# A minibinder against a Saprospiraceae PASTA domain-containing protein

Target, a PASTA domain-containing protein from a Saprospiraceae bacterium: MPKYIGVSQEEAIKHARKKDFVLLVTDSIFWKGKPGGLIISQIPTAGSMVKEGRSIYVTITKYRAEGLLSSDLPILYGKRFEFKRKELYNNFELYSRVKEIRYDPGPEQHILEVQYKGQVLTDAEKRTDNIEILKGDTLDFVLSTQSGGKVDMPKLRCMNFAEVRFLLNTYKLELSDLQYMSEITDEENAIVVWQYPNPGESIALGSTIQLKIQQDKPADCD

Starting binder, 91 residues: NEEDDRELRRFYTAIIRALFRSYGVEPSRKFIKAGRAVEGGPPQLHYNLAELAVEEIKRARGLSDEEAERILAEVSERSSEFRARLARRRR

Folding the sequences together gives this model.
């Protein structure tokens, strides 16, 4: 049995005909970076002893991937990346890759820009509608992050703990340490008496802070 | 730039007001206090406050996680569109 793996379908058919074999394509797969019609498996295997007129069953690489136009894609700019990544995979057979994460004072993990093979498909300014995109390919994404945003540390002293928790959520600050300076019977209404960092200090969003609380309001808070 | 920041703060404040009005929800005292605390600060804090407005509305109206997420997605999209408009004007 001749070796046809690594040979083009066209060449293999010519050679098989001269040897009185019948070459039949039974499957094809897309293989990035290889030409179409390349034989990647055969049955019977090369070197097998076979009768003349034997059918040879081959798998070839596909000649081209199925395509779509960039105008067929859903609106991507400003949308949440995780939802659009899933939609692109499930409905369009496209993969997604995060190329860059860029500081943006708006929403976290939203799409700022999409590229295909280095060409911008969409960003804040425009959408390019006539680009052919092959199924199985990867789109490159620029996503937003609030990391690297700076805020001034708010004054928390003399506020009750429930109010402080709400304000920390607004600032996207995490409480890493909470110390009780007295017996606490009602934590929500306990009073913040100390904070770190100090009010007015520049702090990154997502940073951790420390608080000390007590049940009763100190006299100097009034 | 400071002019863009001022327009963004105004934009987010308008969204917050529209959200509470549309759902007939009064903002909590904690929310109002946070709004005063972030006054004049980076637009990022005002956007964060818009997210918390959606959470207050969700609680007050018994919205599902899915419904609240949809409202937040709309706020995020409008934010992105407004920011895109500001970027185009700078050219």
């Amino acid at each position: 049995m001749p070796k046809y793996i690594g040979v083009s379908q066209e060449e293999a058919i010519k050679h098989a005909r001269k040897k009185d074999f019948v070459l039949l394509v039974t499957d094809s797969i897309f293989w990035k970076g290889k030409p179409g019609g390349l034989i990647i498996s055969q049955i019977p295997t090369a070197g097998s002893m076979v009768k003349e007129g034997r059918s040879i069953y081959v798998t070839i690489t596909k000649y081209r991937a199925e395509g779509l136009l960039s105008s067929d894609l859903p609106i991507l700019y400003g949308k949440r990346f995780e939802f659009k990544r899933k939609e692109l995979y499930n409905n369009f057979e496209l993969y997604s890759r995060v190329k860059e994460i860029r500081y943006d004072p708006g929403p976290e993990q939203h799409i700022l820009e999409v590229q295909y093979k280095g060409q911008v498909l969409t960003d804040a300014e425009k959408r390019t509608d006539n680009i052919e995109i092959l199924k199985g390919d990867t789109l490159d994404f620029v996503l937003s992050t609030q990391s690297g945003g700076k805020v001034d540390m708010p004054k928390l002293r003399c506020m009750n703990f429930a109010e402080v928790r709400f304000l920390l959520n607004t600032y996207k600050l995490e409480l890493s340490d909470l110390q009780y300076m007295s017996e606490i019977t009602d934590e929500e209404n306990a009073i913040v008496v100390w904070q770190y960092p100090n009010p007015g200090e520049s702090i990154a969003l997502g940073s951790t802070i420390q608080l000390k609380i007590q049940q009763d309001k100190p006299a100097d808070c009034d | 730039n400071e002019e863009d920041d001022r327009e963004l703060r105004r934009f987010y404040t308008a969204i917050i007001r529209a959200l509470f009005r549309s759902y007939g929800v009064e903002p909590s005292r904690k929310f109002i206090k946070a709004g005063r605390a972030v006054e004049g600060g980076p637009p990022q804090l005002h956007y964060n406050l818009a997210e918390l407005a959606v959470e207050e509305i969700k609680r007050a109206r018994g919205l599902s996680d899915e419904e609240a997420e949809r409202i937040l997605a709309e706020v995020s999209e409008r934010s992105s569109e407004f920011r895109a408009r500001l970027a185009r004007r700078r050219r």

The site centers on a target helix carrying Glu163, Phe166, Leu167, Thr170 and Tyr171, which binder helices 2 and 3 cover. Helix 3 also reaches target Pro105, Gln146 and Lys172, while helix 4 runs along target loops containing Tyr77, Arg80 and Ala124.

All structures and outcomes here are computed, and none is measured experimentally. Each design changes the working design, the best binder so far, and is compared with it.

## 1. Position 88

Valine goes in place of binder Arg88, which hydrogen-bonds to the backbone of target Ala124. The design ranks about the same and is not kept. Valine only grazes target Ala124 and Glu125, so the lost bond probably contributes little.

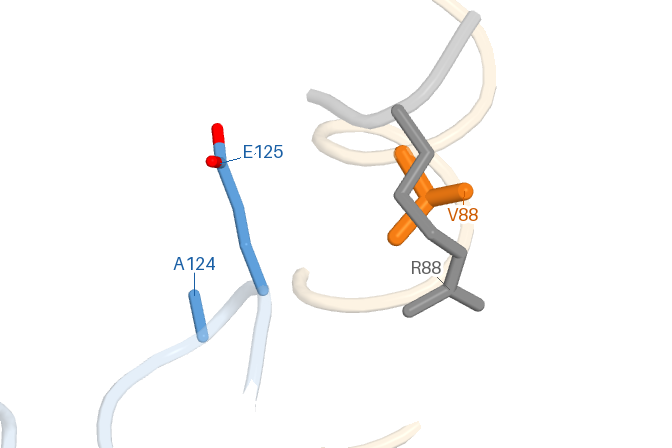
Valine in place of Arg88 near Ala124 and Glu125, with the old side chain gray, the new one orange and target residues blue. Throughout, dashed lines are the polar contacts of just the one model drawn; the text follows the consensus of the predictions, so the two can differ.

## 2. Position 33

This design has tyrosine in place of binder Lys33, a salt-bridge partner of target Glu163. The change is predicted to be tolerated, without gain, and lysine stays. Tyrosine finds no lasting contact, but binder Arg29 takes over the bridge, which may compensate.

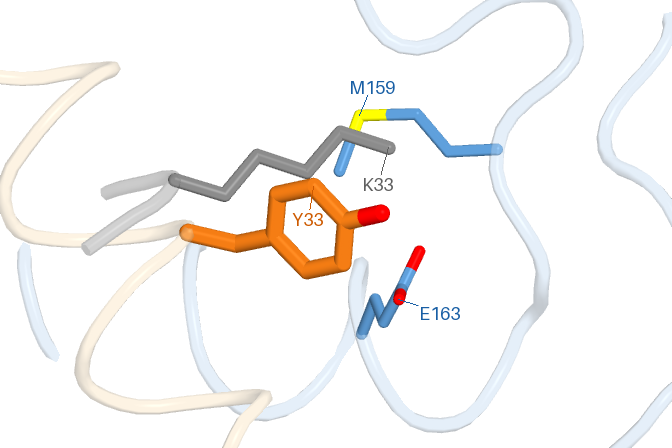
Tyrosine in place of Lys33, with target Met159 and Glu163.

## 3. Position 52

Binder Leu52 rests against target Phe166, Asn169 and Thr170. With phenylalanine in place of Leu52, the design is predicted to bind far worse. The ring touches the same three residues, but its bulk probably fits poorly against the target helix.

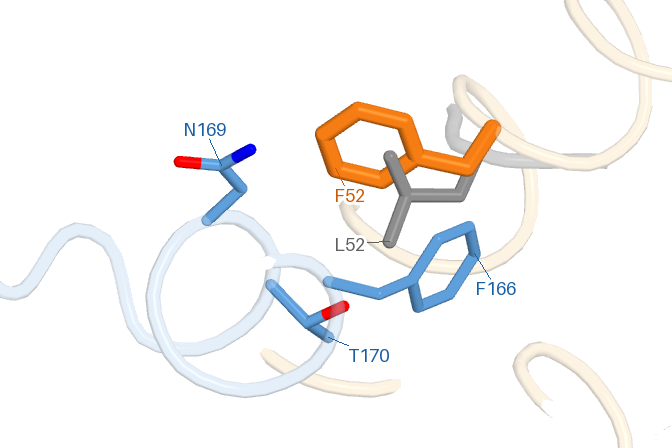
Phenylalanine in place of Leu52, with target Phe166, Asn169 and Thr170.

## 4. Positions 44, 45 and 84

The binder takes serine in place of Gln44, valine in place of Leu45 and arginine in place of Ala84. On the target, Gln44 hydrogen-bonds to Tyr103 and Gln146, Leu45 touches Val151 and Tyr171, and Ala84 meets Tyr77 and Ala124.

The combination ranks lower. Serine makes neither hydrogen bond, valine trades target Val151 for Thr170, and arginine loses target Tyr77. This design alone cannot show which loss matters.

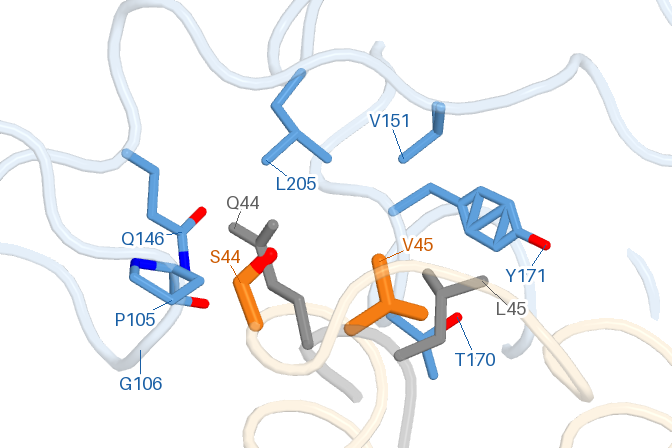
Serine in place of Gln44 and valine in place of Leu45, with target residues including Pro105, Gln146, Val151 and Tyr171.

## 5. Position 49

Here isoleucine stands in place of binder Leu49, which lies against target Thr170. The design underperforms in silico. That contact persists, while binder Arg83 loses its packing with target Pro105. The cause is unclear, though branching close to the backbone may suit this helical position less well.

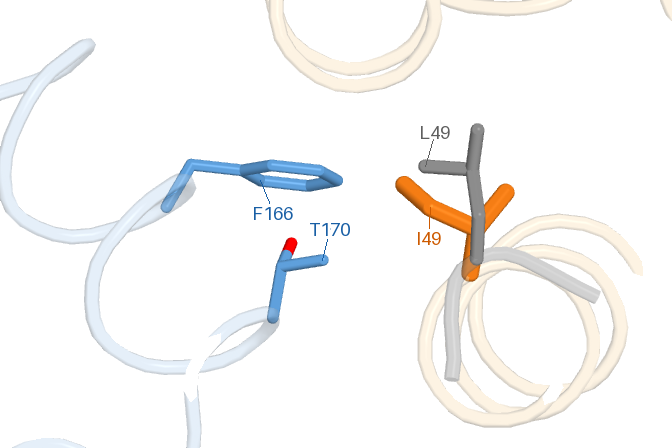
Isoleucine in place of Leu49, with target Phe166 and Thr170.

## 6. Position 34

Tyrosine is tried in place of binder Ala34, which sits against target Phe166. The change is predicted to be severely damaging, and no reliable binding arrangement emerges. The helices probably approach too closely here to admit a large ring.

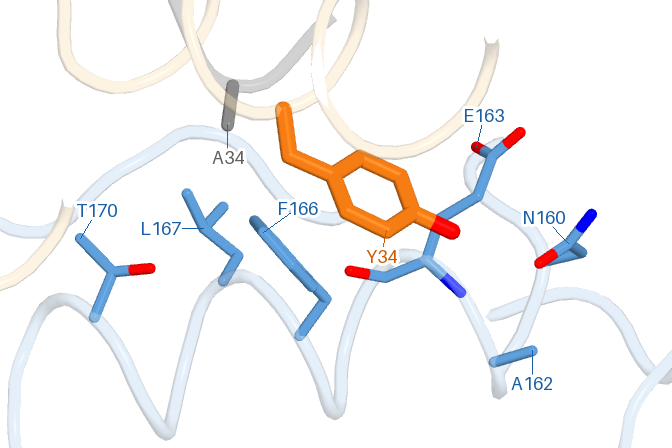
Tyrosine in place of Ala34, with target residues including Glu163, Phe166 and Leu167.

## 7. Position 84

Methionine goes in place of binder Ala84, a neighbor of target Tyr77 and Ala124. The ranking hardly moves, so alanine stays. Methionine touches only Tyr77, and binder Glu69 loses its salt bridge to target Arg80. The longer side chain appears to fit without a net benefit.

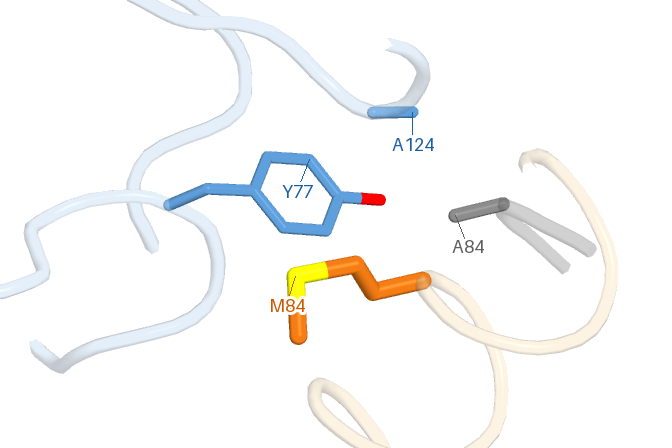
Methionine in place of Ala84, with target Tyr77 and Ala124.

## 8. Position 45

Valine in place of binder Leu45, which spans target Val151 and Tyr171, now appears alone. The design ranks much lower. Valine touches target Thr170 and Tyr171 but seems too short to reach Val151. This change could therefore account for the decline in design 4.

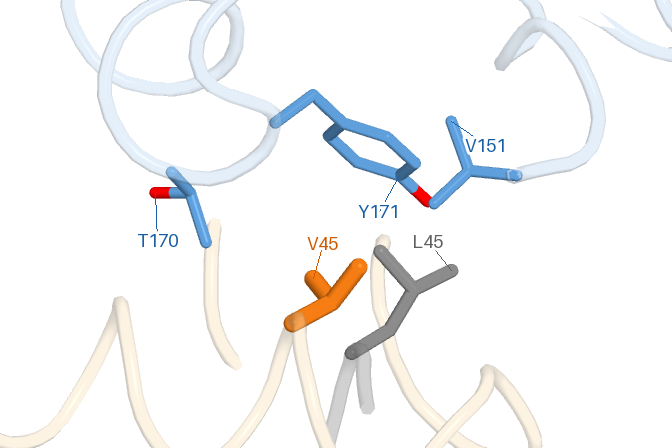
Valine in place of Leu45, with target Val151, Thr170 and Tyr171.

## 9. Position 37

Binder Ala37 touches target Leu167. With valine in place of Ala37, the binder is predicted to bind better and becomes the working design. Valine keeps Leu167 and adds target Tyr171, while binder Lys33 picks up target Met159. The two extra methyl groups probably fill spare room on this hydrophobic patch.

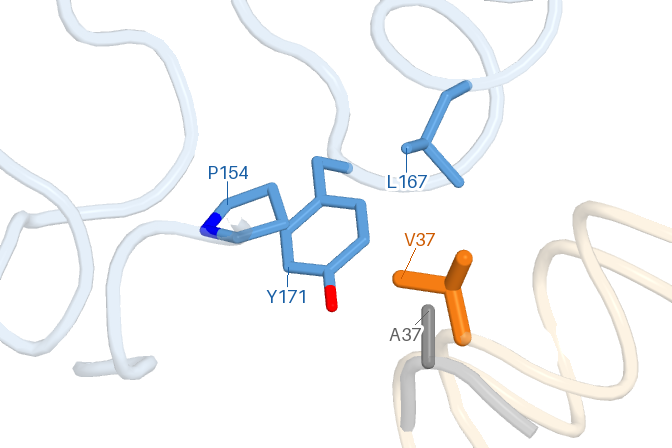
Valine in place of Ala37, with target Pro154, Leu167 and Tyr171.

## 10. Position 52

This design puts lysine in place of binder Leu52, against target Phe166, Asn169 and Thr170. It underperforms badly in silico, with no dependable model of the complex. A long, charged side chain is probably hard to accommodate where no acidic partner is in contact.

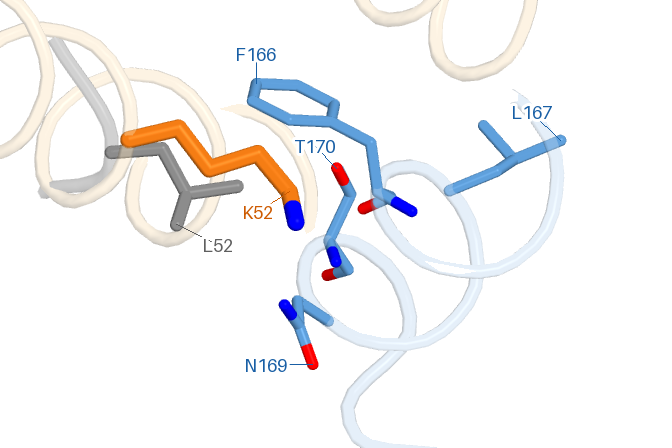
Lysine in place of Leu52, laid onto the earlier design's pose, with target Phe166, Leu167, Asn169 and Thr170.

## 11. Position 52

Asparagine goes in place of binder Leu52, facing the same target trio. The design ranks level with the working design, which keeps leucine. Asparagine lies against target Phe166 and hydrogen-bonds to Asn169 and Thr170. Taken together, the substitutions suggest that this spot suits a neutral side chain near leucine's size, whether polar or hydrophobic.

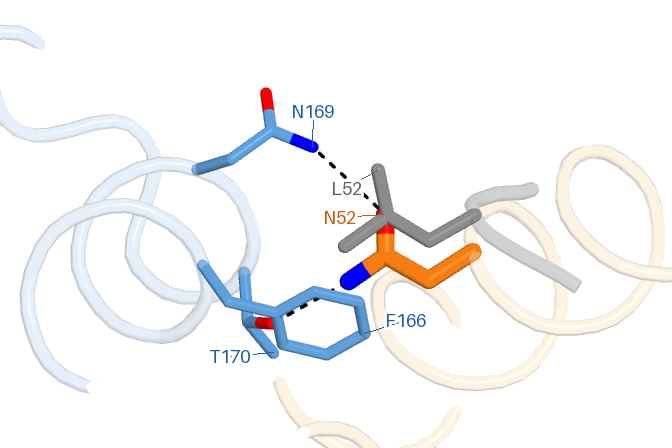
Asparagine in place of Leu52, with target Phe166, Asn169 and Thr170.

## 12. Positions 45, 49 and 88

The binder carries histidine in place of Leu45, valine in place of Leu49 and leucine in place of Arg88. Leu45 contacts target Val151 and Tyr171, Leu49 contacts Thr170, and Arg88 now only brushes Ala124 and Glu125.

The design is predicted to bind much worse, and its placement on the target is uncertain. Earlier single changes make the two lost leucines the likelier causes, but none of these substitutions is tested alone.

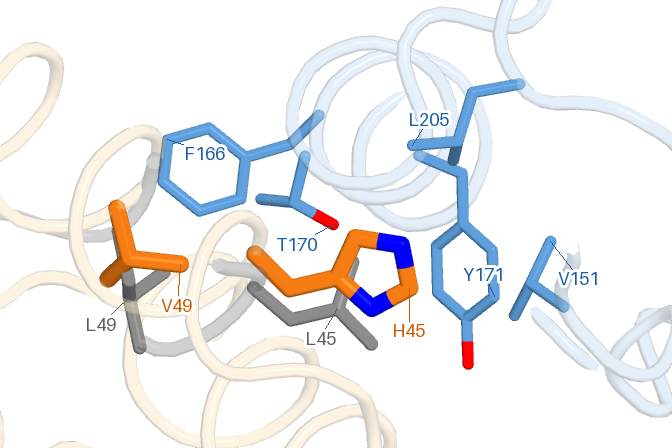
Histidine in place of Leu45 and valine in place of Leu49, with target residues including Val151, Thr170 and Tyr171.

## 13. Position 79

Valine stands in place of binder Ser79, which touches target Pro107. The change is predicted to be neutral and is not adopted. Valine scarcely reaches the proline, so its hydrophobic surface probably goes unused. Binder Gln44 also loses its hydrogen bond to target Gln146, at no evident cost.

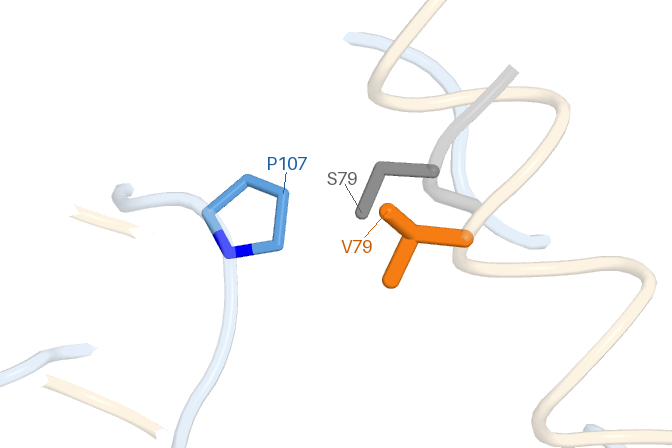
Valine in place of Ser79, with target Pro107.

## 14. Position 44

Alanine goes in place of binder Gln44, which hydrogen-bonds to target Tyr103 and Gln146 and packs against Pro105 and Leu205. The design ranks higher and takes over as the working design.

Alanine keeps only target Pro105, and binder Pro42 gains target Val151. The contacts do not clearly explain the gain. A small, helix-favoring residue may seat the start of helix 3 more easily, and glutamine's hydrogen bonds may barely repay the cost of shedding water.

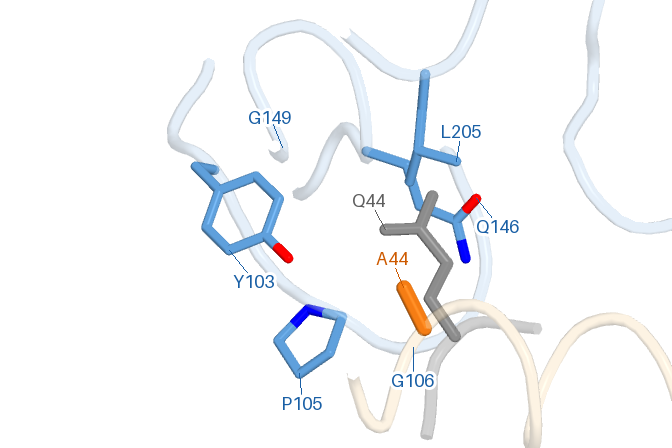
Alanine in place of Gln44, with target residues including Tyr103, Pro105, Gln146 and Leu205.

## 15. Position 51

Binder Glu51 forms a salt bridge with target Lys172. Tyrosine in place of Glu51 is predicted to be highly damaging, leaving no trustworthy pose. Losing the charge pair is a likely cause, and the ring's bulk may add to it.

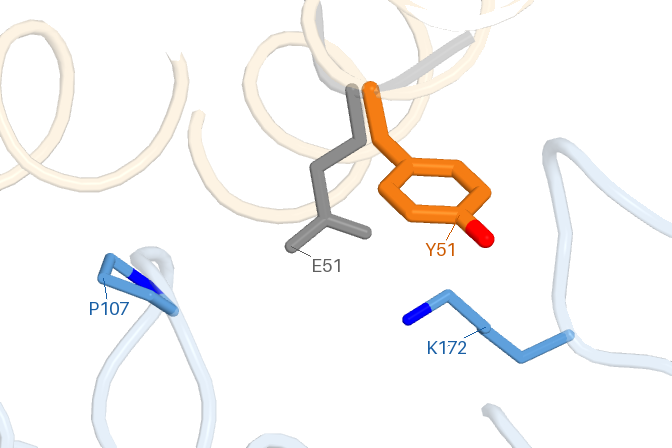
Tyrosine in place of Glu51, laid onto the earlier design's pose, with target Pro107 and Lys172.

## 16. Positions 41, 73 and 84

The binder takes glutamine in place of Gly41, glutamate in place of Ala73 and isoleucine in place of Ala84. Neither Gly41 nor Ala73 has a consistent target contact, and Ala84 touches target Ala124.

This design outperforms the working design in silico, and all three changes carry forward. Gln41 hydrogen-bonds to the backbone of target Asp152. Glu73 forms a salt bridge with target Arg80 and a hydrogen bond with His110, which binder Ser76 no longer contacts. Ile84 lies against target Tyr77. Each pairing is chemically favorable, but the credit cannot be divided.

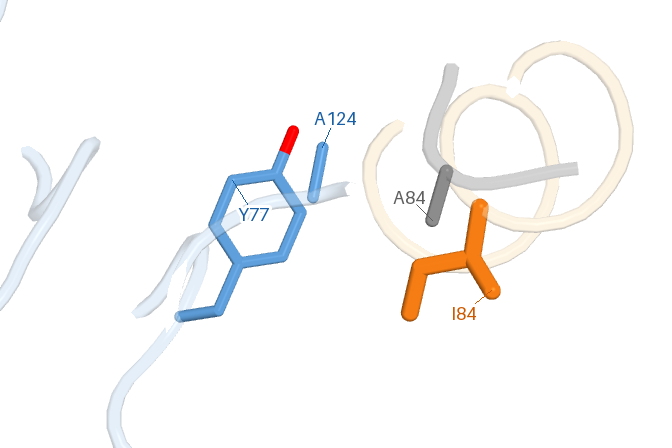
Isoleucine in place of Ala84, with target Tyr77 and Ala124.

## 17. Positions 73, 83 and 90

Binder helix 4 receives lysine in place of Glu73, lysine in place of Arg83 and methionine in place of Arg90. Glu73 engages target Arg80 and His110, Arg83 forms a salt bridge with Asp104, and Arg90 grazes Glu125.

The design ranks far lower. The binder shifts, and none of the new residues holds a target contact. Charge reversal beside target Arg80 and loss of the Asp104 bridge are plausible causes that cannot be separated here.

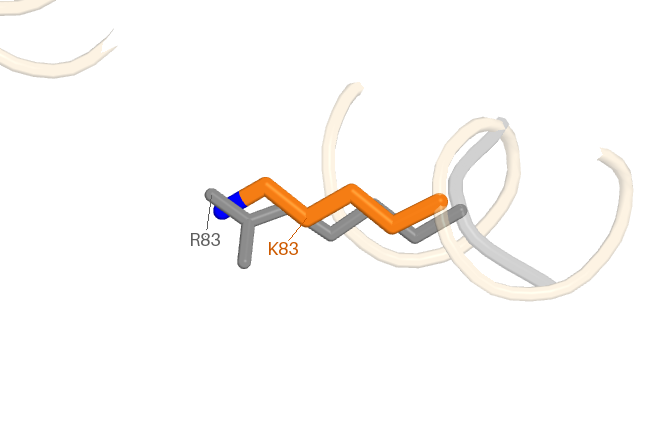
Lysine in place of Arg83, with the old binder laid onto the new pose and no target residue near enough to draw.

## What the predictions favor

Design 16 is the best overall, with Val37, Gln41, Ala44, Glu73 and Ile84. It ranks far above the starting binder, and its interface is predicted with confidence.

Final binder: NEEDDRELRRFYTAIIRALFRSYGVEPSRKFIKAGRVVEGQPPALHYNLAELAVEEIKRARGLSDEEAERILEEVSERSSEFRIRLARRRR

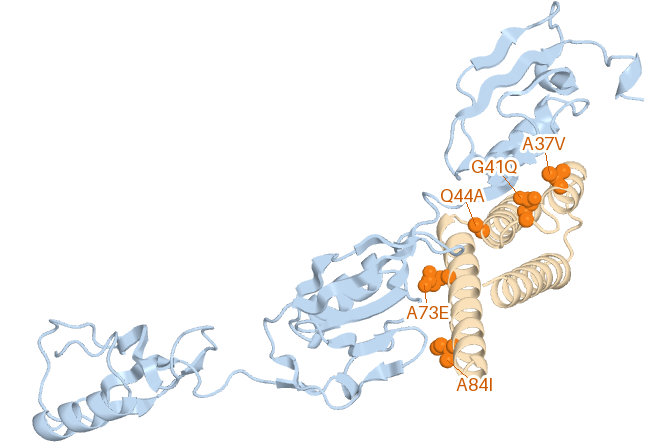
The final complex, with the target pale blue, the binder pale orange and side chains that differ from the start as orange spheres.

The predictions favor a close fit along the target helix. In the binder, that means alanine at 34 against target Phe166, valine at 37 against Leu167, leucine at 45 spanning Val151 and Tyr171, and leucine at 49 on Thr170. Binder position 52 accepts leucine or asparagine, and alanine suits 44, beside target Pro105.

Around this core, they favor complementary charges: binder Glu51 with target Lys172 and, on evidence from combined changes only, binder Glu73 with target Arg80 and binder Arg83 with target Asp104. Binder Gln41 and Ile84 are likewise supported only as part of a group, while positions 33, 79 and 88 appear forgiving.

The changes to avoid are large rings at binder positions 34, 51 and 52, lysine at 52, and β-branched replacements for the leucines at 45 and 49.